User: What surface of the target does this antibody Fv cover? The target is an RNA-binding protein from Bacteroidota, possibly a single domain of it.

Target: MTKRENDSFSIEDLMQNFIKENNLSKGMQKIKVEETWTKMMGPGVANHTTSVKLQNKTLIVQLKSSVLREELSYGKEKIIKLMNEELGSSVISKLMLV

Starting antibody: VH: QVQLQESGPGLVKPSETLSLTCTVSGFSMDNDFIHWVRQAPGKGLEWLGVINSEGNAEYNTPFTSRLTISVDTSKNQFSLKLSSVTAADTAVYYCARDDDNALEHWGQGTLVTVSS VL: EIVLTQSPDFQSVTPKEKVTITCRASQSVDDLLHWYQQKPDQSPKLLIKHVSTLASGIPSRFSGSGSGTDFTLTINSLEAEDAATYYCQQTFGGPETFGQGTKLEIK

The two are predicted to dock like this:
């Protein structure tokens, strides 16, 4: 008896469970992106946000204030960087403010 | 199989509205972006804007007051309208399909000349 | 706006030689940098996407490299059919932009 039983949890088993839950993982990614927008941008921006959608690595954010759209347009690259940092990977490559 | 084709009048008078249509086939519109790009004679490529099948559009900054891009999914058509045109708007106009942020498929382009 | 500056603007090249075209971005575009080829009176054609991935049907003599702000398109052993204008494009920031183009001619 030289080894613990934790070897009974193989990486192979964890990867199979991950594949099985792939659809759930995509749904959680969408929810996390929407929550990250609200968290990072704060209540002022969140209150003017009517929709947040991720389509192919493009984040599409609908804002009901044209002044806010213009203000945020100057910082799109920074917003993408900060959101990807919070998300832990390069989930977003482009930002559309509509 | 994937096809895009621009159509519209080849000649437009100054101060009028340039109106173009891009007819698409061979792909699902649900997840795709269509871009409009133009090229003045002897010049480089200029990005005009992008739209998805839900009508969410973004425009290049100099064009935000004059340019409208729209979609009619029942006709598989994307449209471009550029108002108050001048000779500087003379160009070949392209529509192109965005696949994973790159323009994988282009229409053949249509020349629009702005002249009195 | 992210400006892409290509170099050179024009190059006349002997067949079978190696050609290098550079694209410099005014700020980082991550890996969202793409290359297009355009022959006279034709639509642009995607050559390379995401810095280094060859598009479908593109000969292996084309390759791309770089990161961040400095990118390179390489044509190993130039063919006569490669005479064209080449453009880089960034899709990282809005508005999307193209480089001014590099025209290659064959001697």
């Amino acid at each position: 008896m030289t080894k613990r039983e934790n070897d009974s949890f193989s990486i192979e088993d964890l990867m199979q469970n991950f594949i099985k839950e792939n659809n759930l993982s995509k749904g959680m990614q969408k929810i996390k992106v929407e929550e990250t927008w609200t968290k990072m941008m704060g209540p002022g921006v969140a209150n003017h946000t009517t929709s947040v959608k991720l389509q192919n690595k493009t984040l599409i954010v609908q804002l009901k204030s044209s002044v806010l759209r213009e203000e945020l347009s100057y910082g799109k690259e920074k917003i993408i960087k900060l959101m990807n940092e919070e998300l832990g990977s390069s989930v977003i490559s482009k930002l559309m403010l509509v | 199989q994937v096809q895009l084709q621009e159509s519209g009048p080849g000649l437009v008078k100054p101060s009028e509205t340039l109106s173009l249509t891009c007819t698409v086939s061979g792909f699902s519109m649900d997840n795709d972006f269509i871009h409009w790009v133009r090229q003045a004679p002897g010049k480089g490529l200029e990005w005009l804007g992008v739209i998805n099948s839900e009508g969410n559009a973004e425009y290049n900054t100099p064009f935000t007051s004059r340019l409208t891009i729209s979609v009619d999914t029942s006709k598989n058509q994307f449209s471009l309208k550029l108002s108050s045109v001048t000779a500087a708007d003379t160009a070949v106009y392209y529509c192109a399909r965005d696949d994973d942020n790159a323009l994988e498929h282009w229409g053949q382009g249509t020349l629009v000349t702005v002249s009195s | 706006e992210i400006v892409l500056t290509q170099s050179p603007d024009f190059q006349s090249v002997t067949p079978k030689e190696k050609v290098t075209i550079t694209c410099r971005a005014s700020q980082s575009v991550d890996d969202l940098l793409h290359w297009y080829q355009q022959k006279p009176d034709q639509s642009p054609k995607l050559l390379i996407k995401h810095v280094s991935t060859l598009a479908s049907g593109i000969p292996s003599r084309f390759s791309g490299s770089g990161s961040g702000t400095d990118f390179t398109l390489t044509i190993n052993s130039l063919e006569a059919e490669d005479a064209a204008t080449y453009y880089c494009q960034q899709t990282f920031g809005g508005p999307e932009t193209f480089g001014q183009g590099t025209k290659l001619e064959i001697k």

Model: It covers a patch of strands carrying K53, Q55, I60, K94 and M96, along with nearby loops and a helix bearing K76 and E77. Antibody residues are marked heavy-chain or light-chain and numbered sequentially along each chain; unmarked residues are the target's. None of these antibodies has been made or assayed, so all structures and binding effects are predictions.

User: What happens in the first round, with heavy-chain F33→Y in CDR-H1 and N56→V in CDR-H2?

Model: Predicted affinity falls sharply. Heavy-chain F33 rests against Q55, T58, I60 and M96, and heavy-chain N56 against I60. The variant cannot be placed reliably, so its contacts offer no explanation.

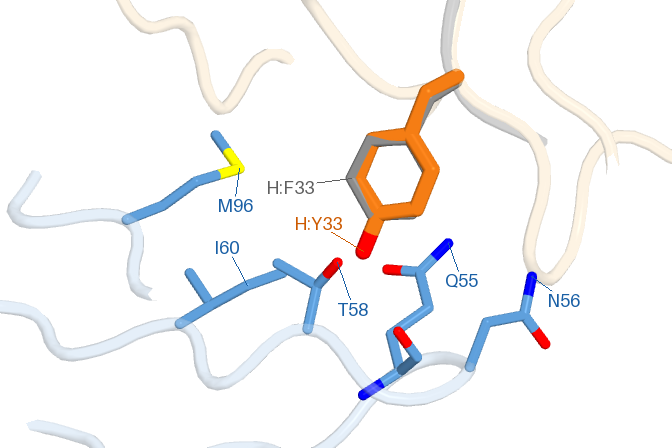
Heavy-chain F33→Y overlaid on the earlier pose, with the old side chain gray, the new one orange and target Q55, T58, I60 and M96 blue. In every panel, a dashed line is a polar contact in that particular model; the description keeps to bonds found in a majority of the models.

User: And heavy-chain F33→Y with light-chain F92→L in CDR-L3?

Model: This too is expected to reduce affinity greatly. Light-chain F92 originally lies against E77, and the new pose is uncertain. The shared tyrosine may fit poorly with its added hydroxyl, but it is never tried alone.

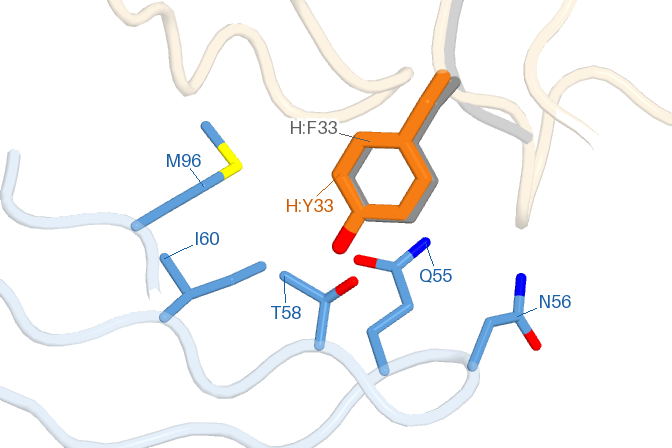
Heavy-chain F33→Y beside Q55, T58, I60 and M96.

User: What does heavy-chain E58→Q in CDR-H2 do?

Model: Predicted affinity is about unchanged, and the start remains the current lead. Glutamine gives up the salt bridge to K76, stays against M96 and hydrogen-bonds to the L97 backbone, which may compensate.

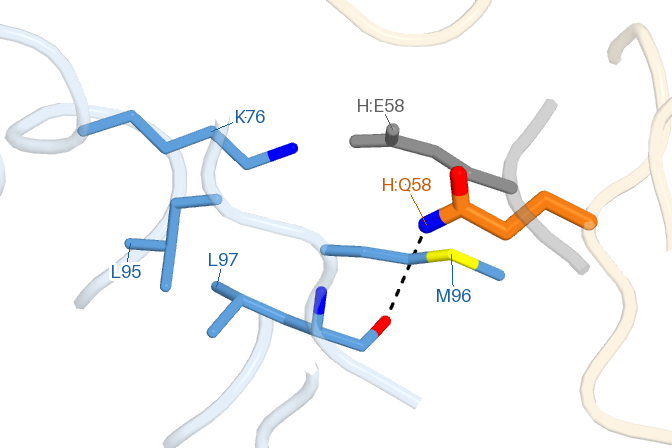
Heavy-chain E58→Q near K76, M96 and L97.

User: How about heavy-chain N101→E in CDR-H3 with light-chain T91→S in CDR-L3?

Model: Predicted affinity rises substantially, making this the current lead. Heavy-chain E101 keeps the hydrogen bond to S93 and adds packing against K94, whose positive charge plausibly suits it. Light-chain S91 makes a backbone hydrogen bond to K94, which threonine only grazed. Either mutation could be responsible.

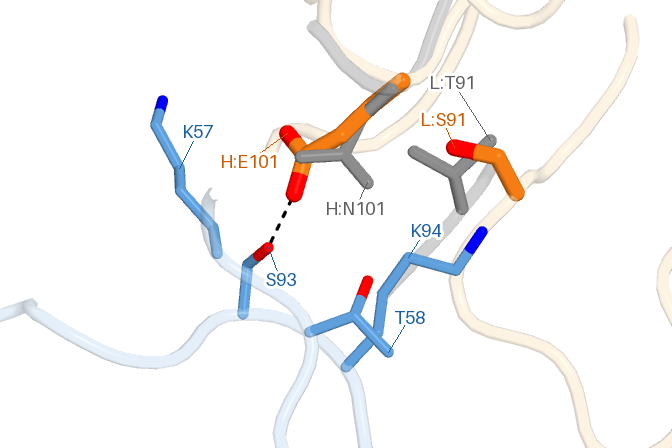
Heavy-chain N101→E and light-chain T91→S around S93 and K94.

User: What of heavy-chain N52→D in CDR-H2 with light-chain E96→T in CDR-L3?

Model: The pair is expected to reduce affinity sharply. Heavy-chain D52 trades a hydrogen bond to Q55 for a salt bridge to K53. Light-chain T96 loses the salt bridge to K94, and light-chain S91 also lets go of that lysine, losses that may outweigh the new pairing.

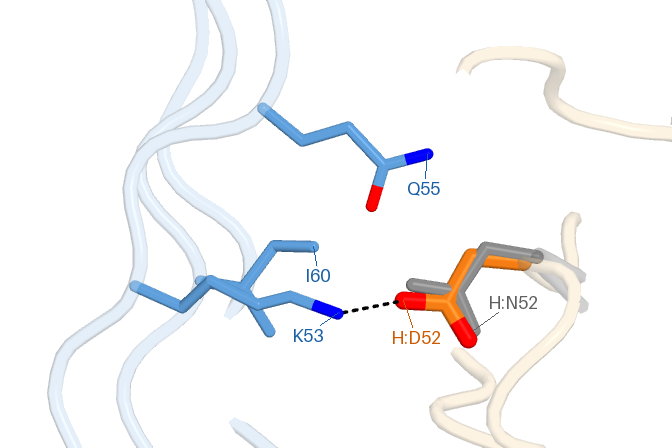
Heavy-chain N52→D near K53, Q55 and I60.

User: And heavy-chain N31→H in CDR-H1 with N52→I?

Model: Predicted affinity falls steeply. In the current lead, heavy-chain N31 makes a backbone hydrogen bond to target N56, and heavy-chain N52 bonds to Q55. Isoleucine's side chain cannot hydrogen-bond, but without a dependable pose the cause stays open.

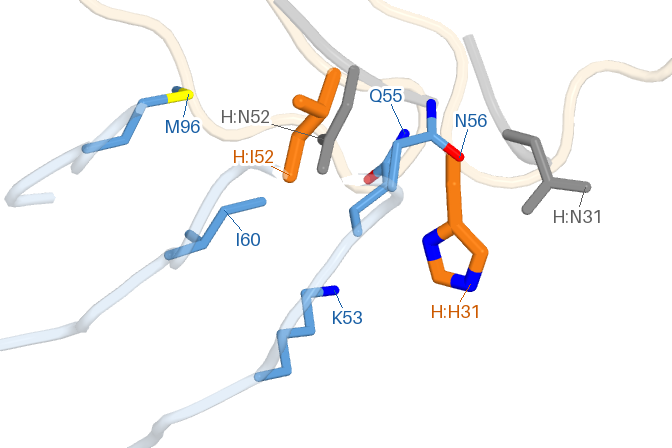
Heavy-chain N31→H and N52→I overlaid on the earlier pose, near target Q55 and N56.

User: What follows from heavy-chain F33→M and E58→D?

Model: Predicted affinity falls. Methionine keeps only Q55 among the ring's partners, and the shorter aspartate touches M96 but loses K76. Light-chain F92 also leaves the helix. New polar contacts from CDR-H3 apparently cannot make up the difference.

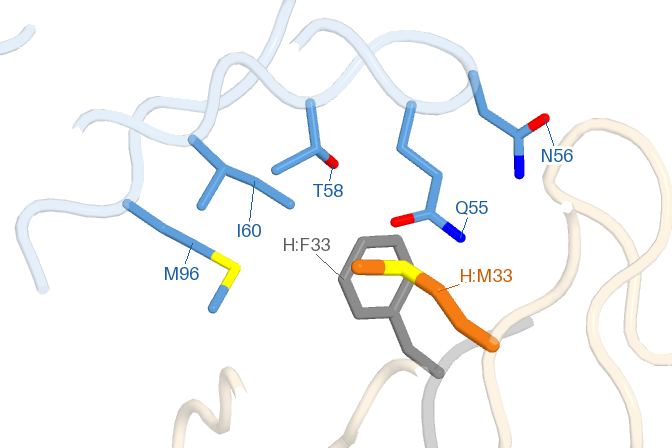
Heavy-chain F33→M beside Q55, T58, I60 and M96.

User: How do light-chain L32→H in CDR-L1 and S91→W fare?

Model: They are expected to reduce affinity. Light-chain residue 32 shifts from K94 to S93, and tryptophan lies against K94 in place of serine's backbone bond. Light-chain G93 gains backbone bonds, but light-chain E96 loses its K94 salt bridge, suggesting that the bulk disturbs the lysine's surroundings.

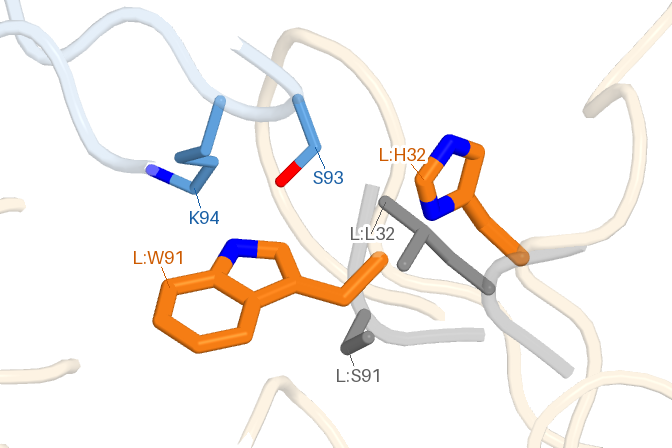
Light-chain S91→W and L32→H near S93 and K94.

User: What about heavy-chain D32→S in CDR-H1 with D98→W in CDR-H3?

Model: Predicted affinity falls a long way. Heavy-chain residue 32 only brushes Q55 either way, whereas tryptophan replaces a salt bridge to K94 with a glancing contact. Losing that charge pair is the likelier cause, and neighbouring hydrogen bonds to S93 and K94 go too.

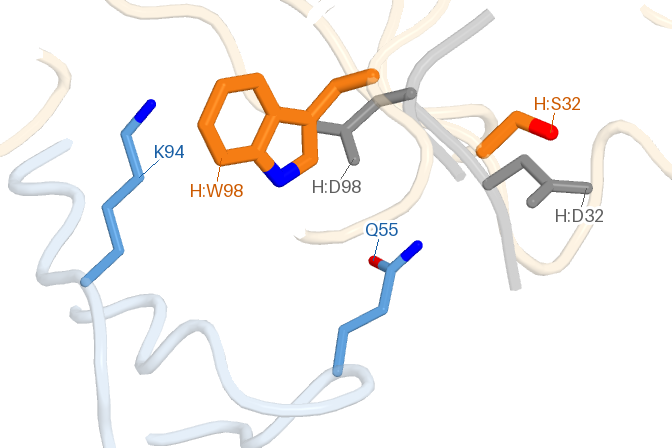
Heavy-chain D98→W and D32→S with Q55 and K94.

User: And light-chain P95→M in CDR-L3?

Model: It is expected to enhance affinity and joins the current lead. Proline has no lasting contact and methionine merely grazes K76, so the benefit may be indirect, perhaps through a less constrained loop. Light-chain I2 now meets E77, light-chain F92 reaches K81 and heavy-chain E58 bonds to the L97 backbone, although light-chain S91 loses its bond to K94.

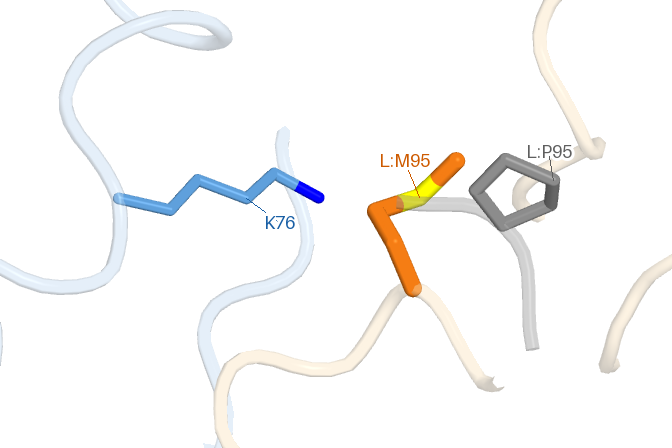
Light-chain P95→M near K76.

User: What comes of heavy-chain D32→V with E101→D?

Model: Predicted affinity holds roughly level, so the current lead stays. Valine remains at the fringe of Q55. Heavy-chain D101 keeps the S93 hydrogen bond and exchanges packing against K57 for a K94 salt bridge, suggesting that either acid can serve.

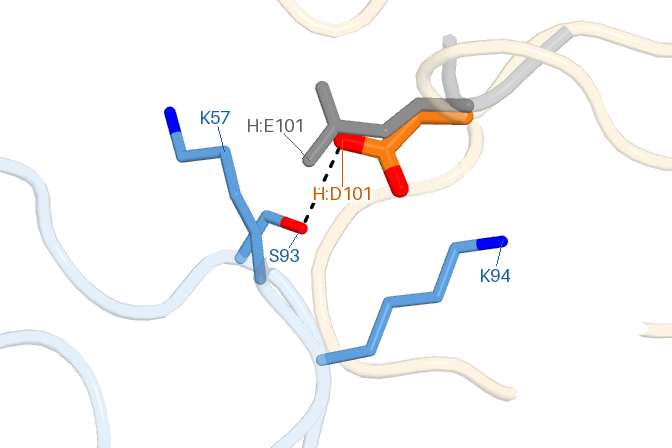
Heavy-chain E101→D among K57, S93 and K94.

User: And heavy-chain D32→T with D98→E?

Model: Predicted affinity rises, and both are carried forward. Threonine still just skims Q55, and glutamate keeps the K94 salt bridge. The longer acid might reach the lysine more comfortably, but the contacts do not explain the gain.

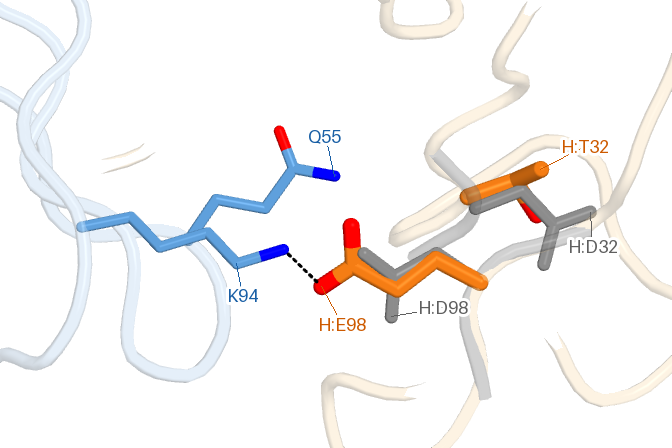
Heavy-chain D98→E and D32→T with Q55 and K94.

User: How does heavy-chain N31→H do with light-chain G93→Q in CDR-L3?

Model: Predicted affinity falls sharply. Histidine keeps the backbone bond to target N56. Glutamine retains glycine's backbone bonds to S93 and L95 and adds contacts with K76, E77 and I80, while light-chain F92 loses I80. Crowding is possible, but the contacts give no clear reason.

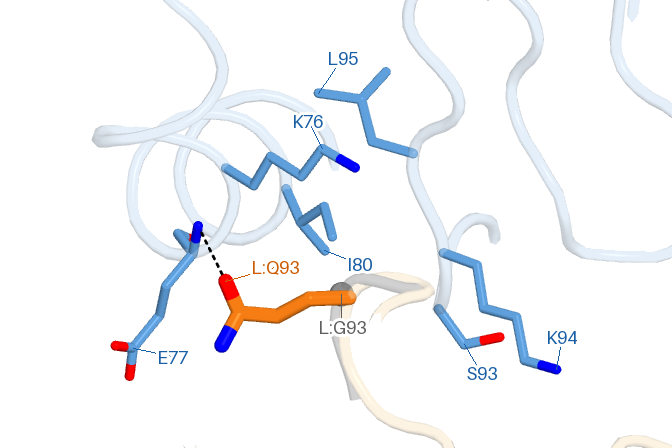
Light-chain G93→Q near K76, E77, I80, S93 and L95.

User: What about heavy-chain E54→H in CDR-H2 with E101→N?

Model: Together they are expected to reduce affinity. Histidine gives up the K53 salt bridge, and asparagine keeps S93 but loses K57. Each removes an acid next to a lysine, so both may contribute.

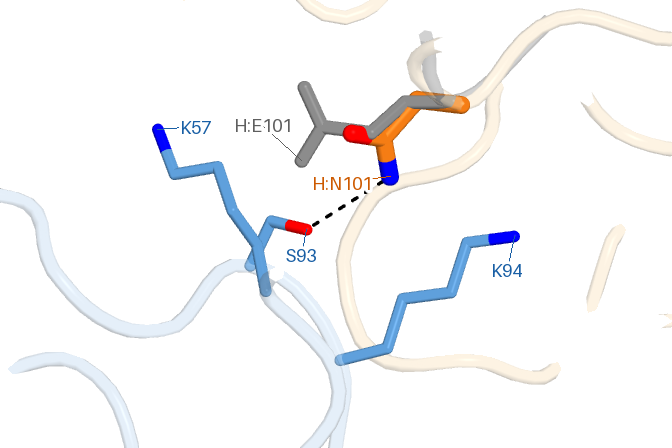
Heavy-chain E101→N among K57, S93 and K94.

User: And heavy-chain E58→L with light-chain G94→F in CDR-L3?

Model: There is a large fall in predicted affinity. Leucine keeps M96 but loses the polar links to K76 and L97. Where glycine only brushed K94, phenylalanine presses against S73, K76 and L97, and light-chain G93 loses its backbone bonds. The ring may push the loop out of position.

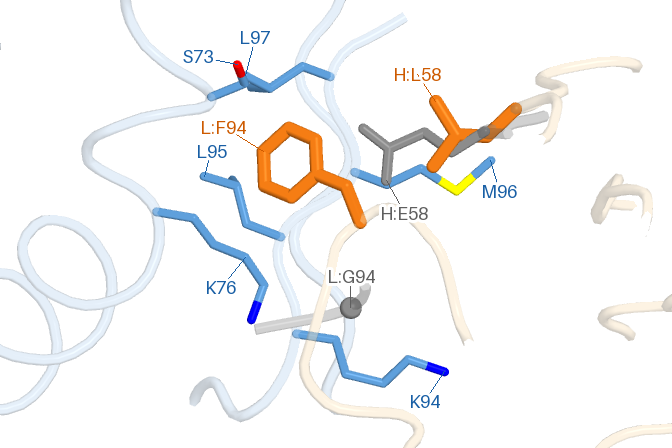
Heavy-chain E58→L and light-chain G94→F near S73, K76, M96 and L97.

User: What do heavy-chain N52→W and light-chain G93→K do?

Model: They are expected to reduce affinity greatly. Tryptophan swaps the Q55 hydrogen bond for packing against I60 and V98, while lysine pairs with E77 but loses the L95 backbone bond. The antibody shifts, perhaps to fit the larger side chains, separating heavy-chain F33 from Q55 and T58, and heavy-chain E54 from K53.

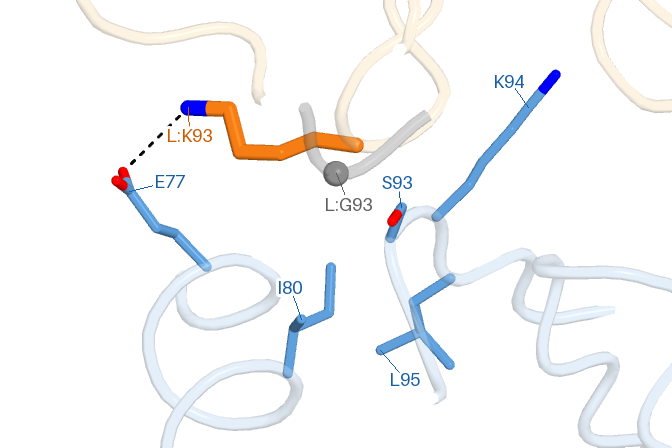
Light-chain G93→K near E77, I80, S93 and L95.

User: How about light-chain E96→R?

Model: Predicted affinity falls steeply. The salt bridge to K94 gives way to a positive charge beside that lysine. Because this mutation comes alone, it points directly to the position, with repulsion and the lost charge pair as the probable causes.

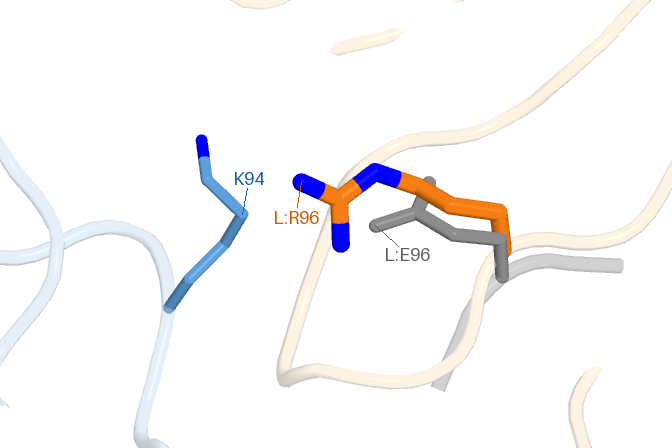
Light-chain E96→R beside K94.

User: And light-chain F92→K with G94→E?

Model: This round is expected to reduce affinity substantially. Lysine gives up the ring's packing against E77, I80 and K81. Glutamate gains a salt bridge to K76, but heavy-chain F33 loses I60 and M96, so the lost packing seems to dominate.

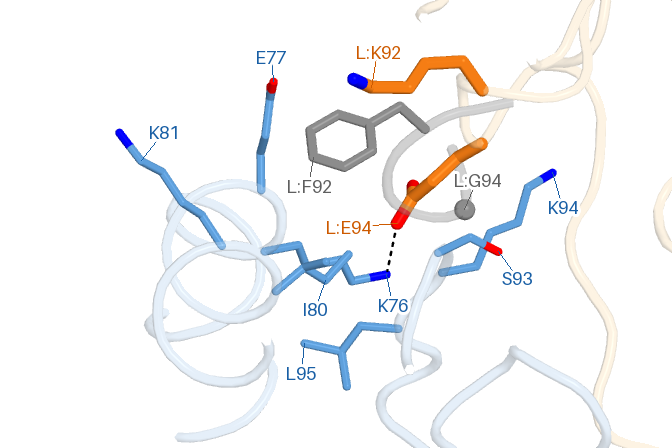
Light-chain F92→K and G94→E near K76, E77, I80 and K81.

User: Which design comes out best overall?

Model: It carries heavy-chain D32→T, D98→E and N101→E with light-chain T91→S and P95→M. Its predicted affinity is far above the start's, and its interface is modelled with confidence.

Final antibody: VH: QVQLQESGPGLVKPSETLSLTCTVSGFSMDNTFIHWVRQAPGKGLEWLGVINSEGNAEYNTPFTSRLTISVDTSKNQFSLKLSSVTAADTAVYYCAREDDEALEHWGQGTLVTVSS VL: EIVLTQSPDFQSVTPKEKVTITCRASQSVDDLLHWYQQKPDQSPKLLIKHVSTLASGIPSRFSGSGSGTDFTLTINSLEAEDAATYYCQQSFGGMETFGQGTKLEIK

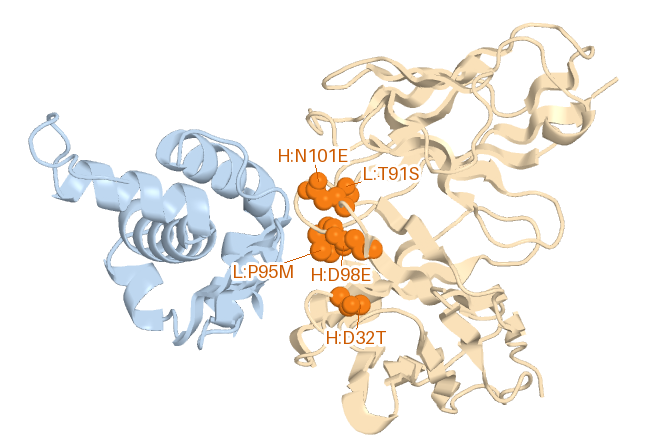
The whole final complex, with the target pale blue, the antibody pale orange and side chains that differ from the start as orange spheres.

User: What does this target want from a binder?

Model: The predictions favor acids facing its lysines, above all light-chain E96 and heavy-chain E98 at K94. They also favor an acid at heavy-chain 101 near S93, and probably heavy-chain E54 at K53. Heavy-chain 58 accepts either glutamate or glutamine.

Packing comes from heavy-chain F33 over I60 and M96 and light-chain F92 on the helix, while heavy-chain N52 supplies a compact polar partner for Q55. In CDR-L3, the predictions favor small residues at light-chain 91, 93 and 94, and methionine over proline at 95. Most of these preferences rest on paired mutations and remain inferences.

They argue against a positive charge beside K94, replacing either phenylalanine, and adding bulk at heavy-chain 52 or 98 or at the CDR-L3 glycines, even where it brings new contacts.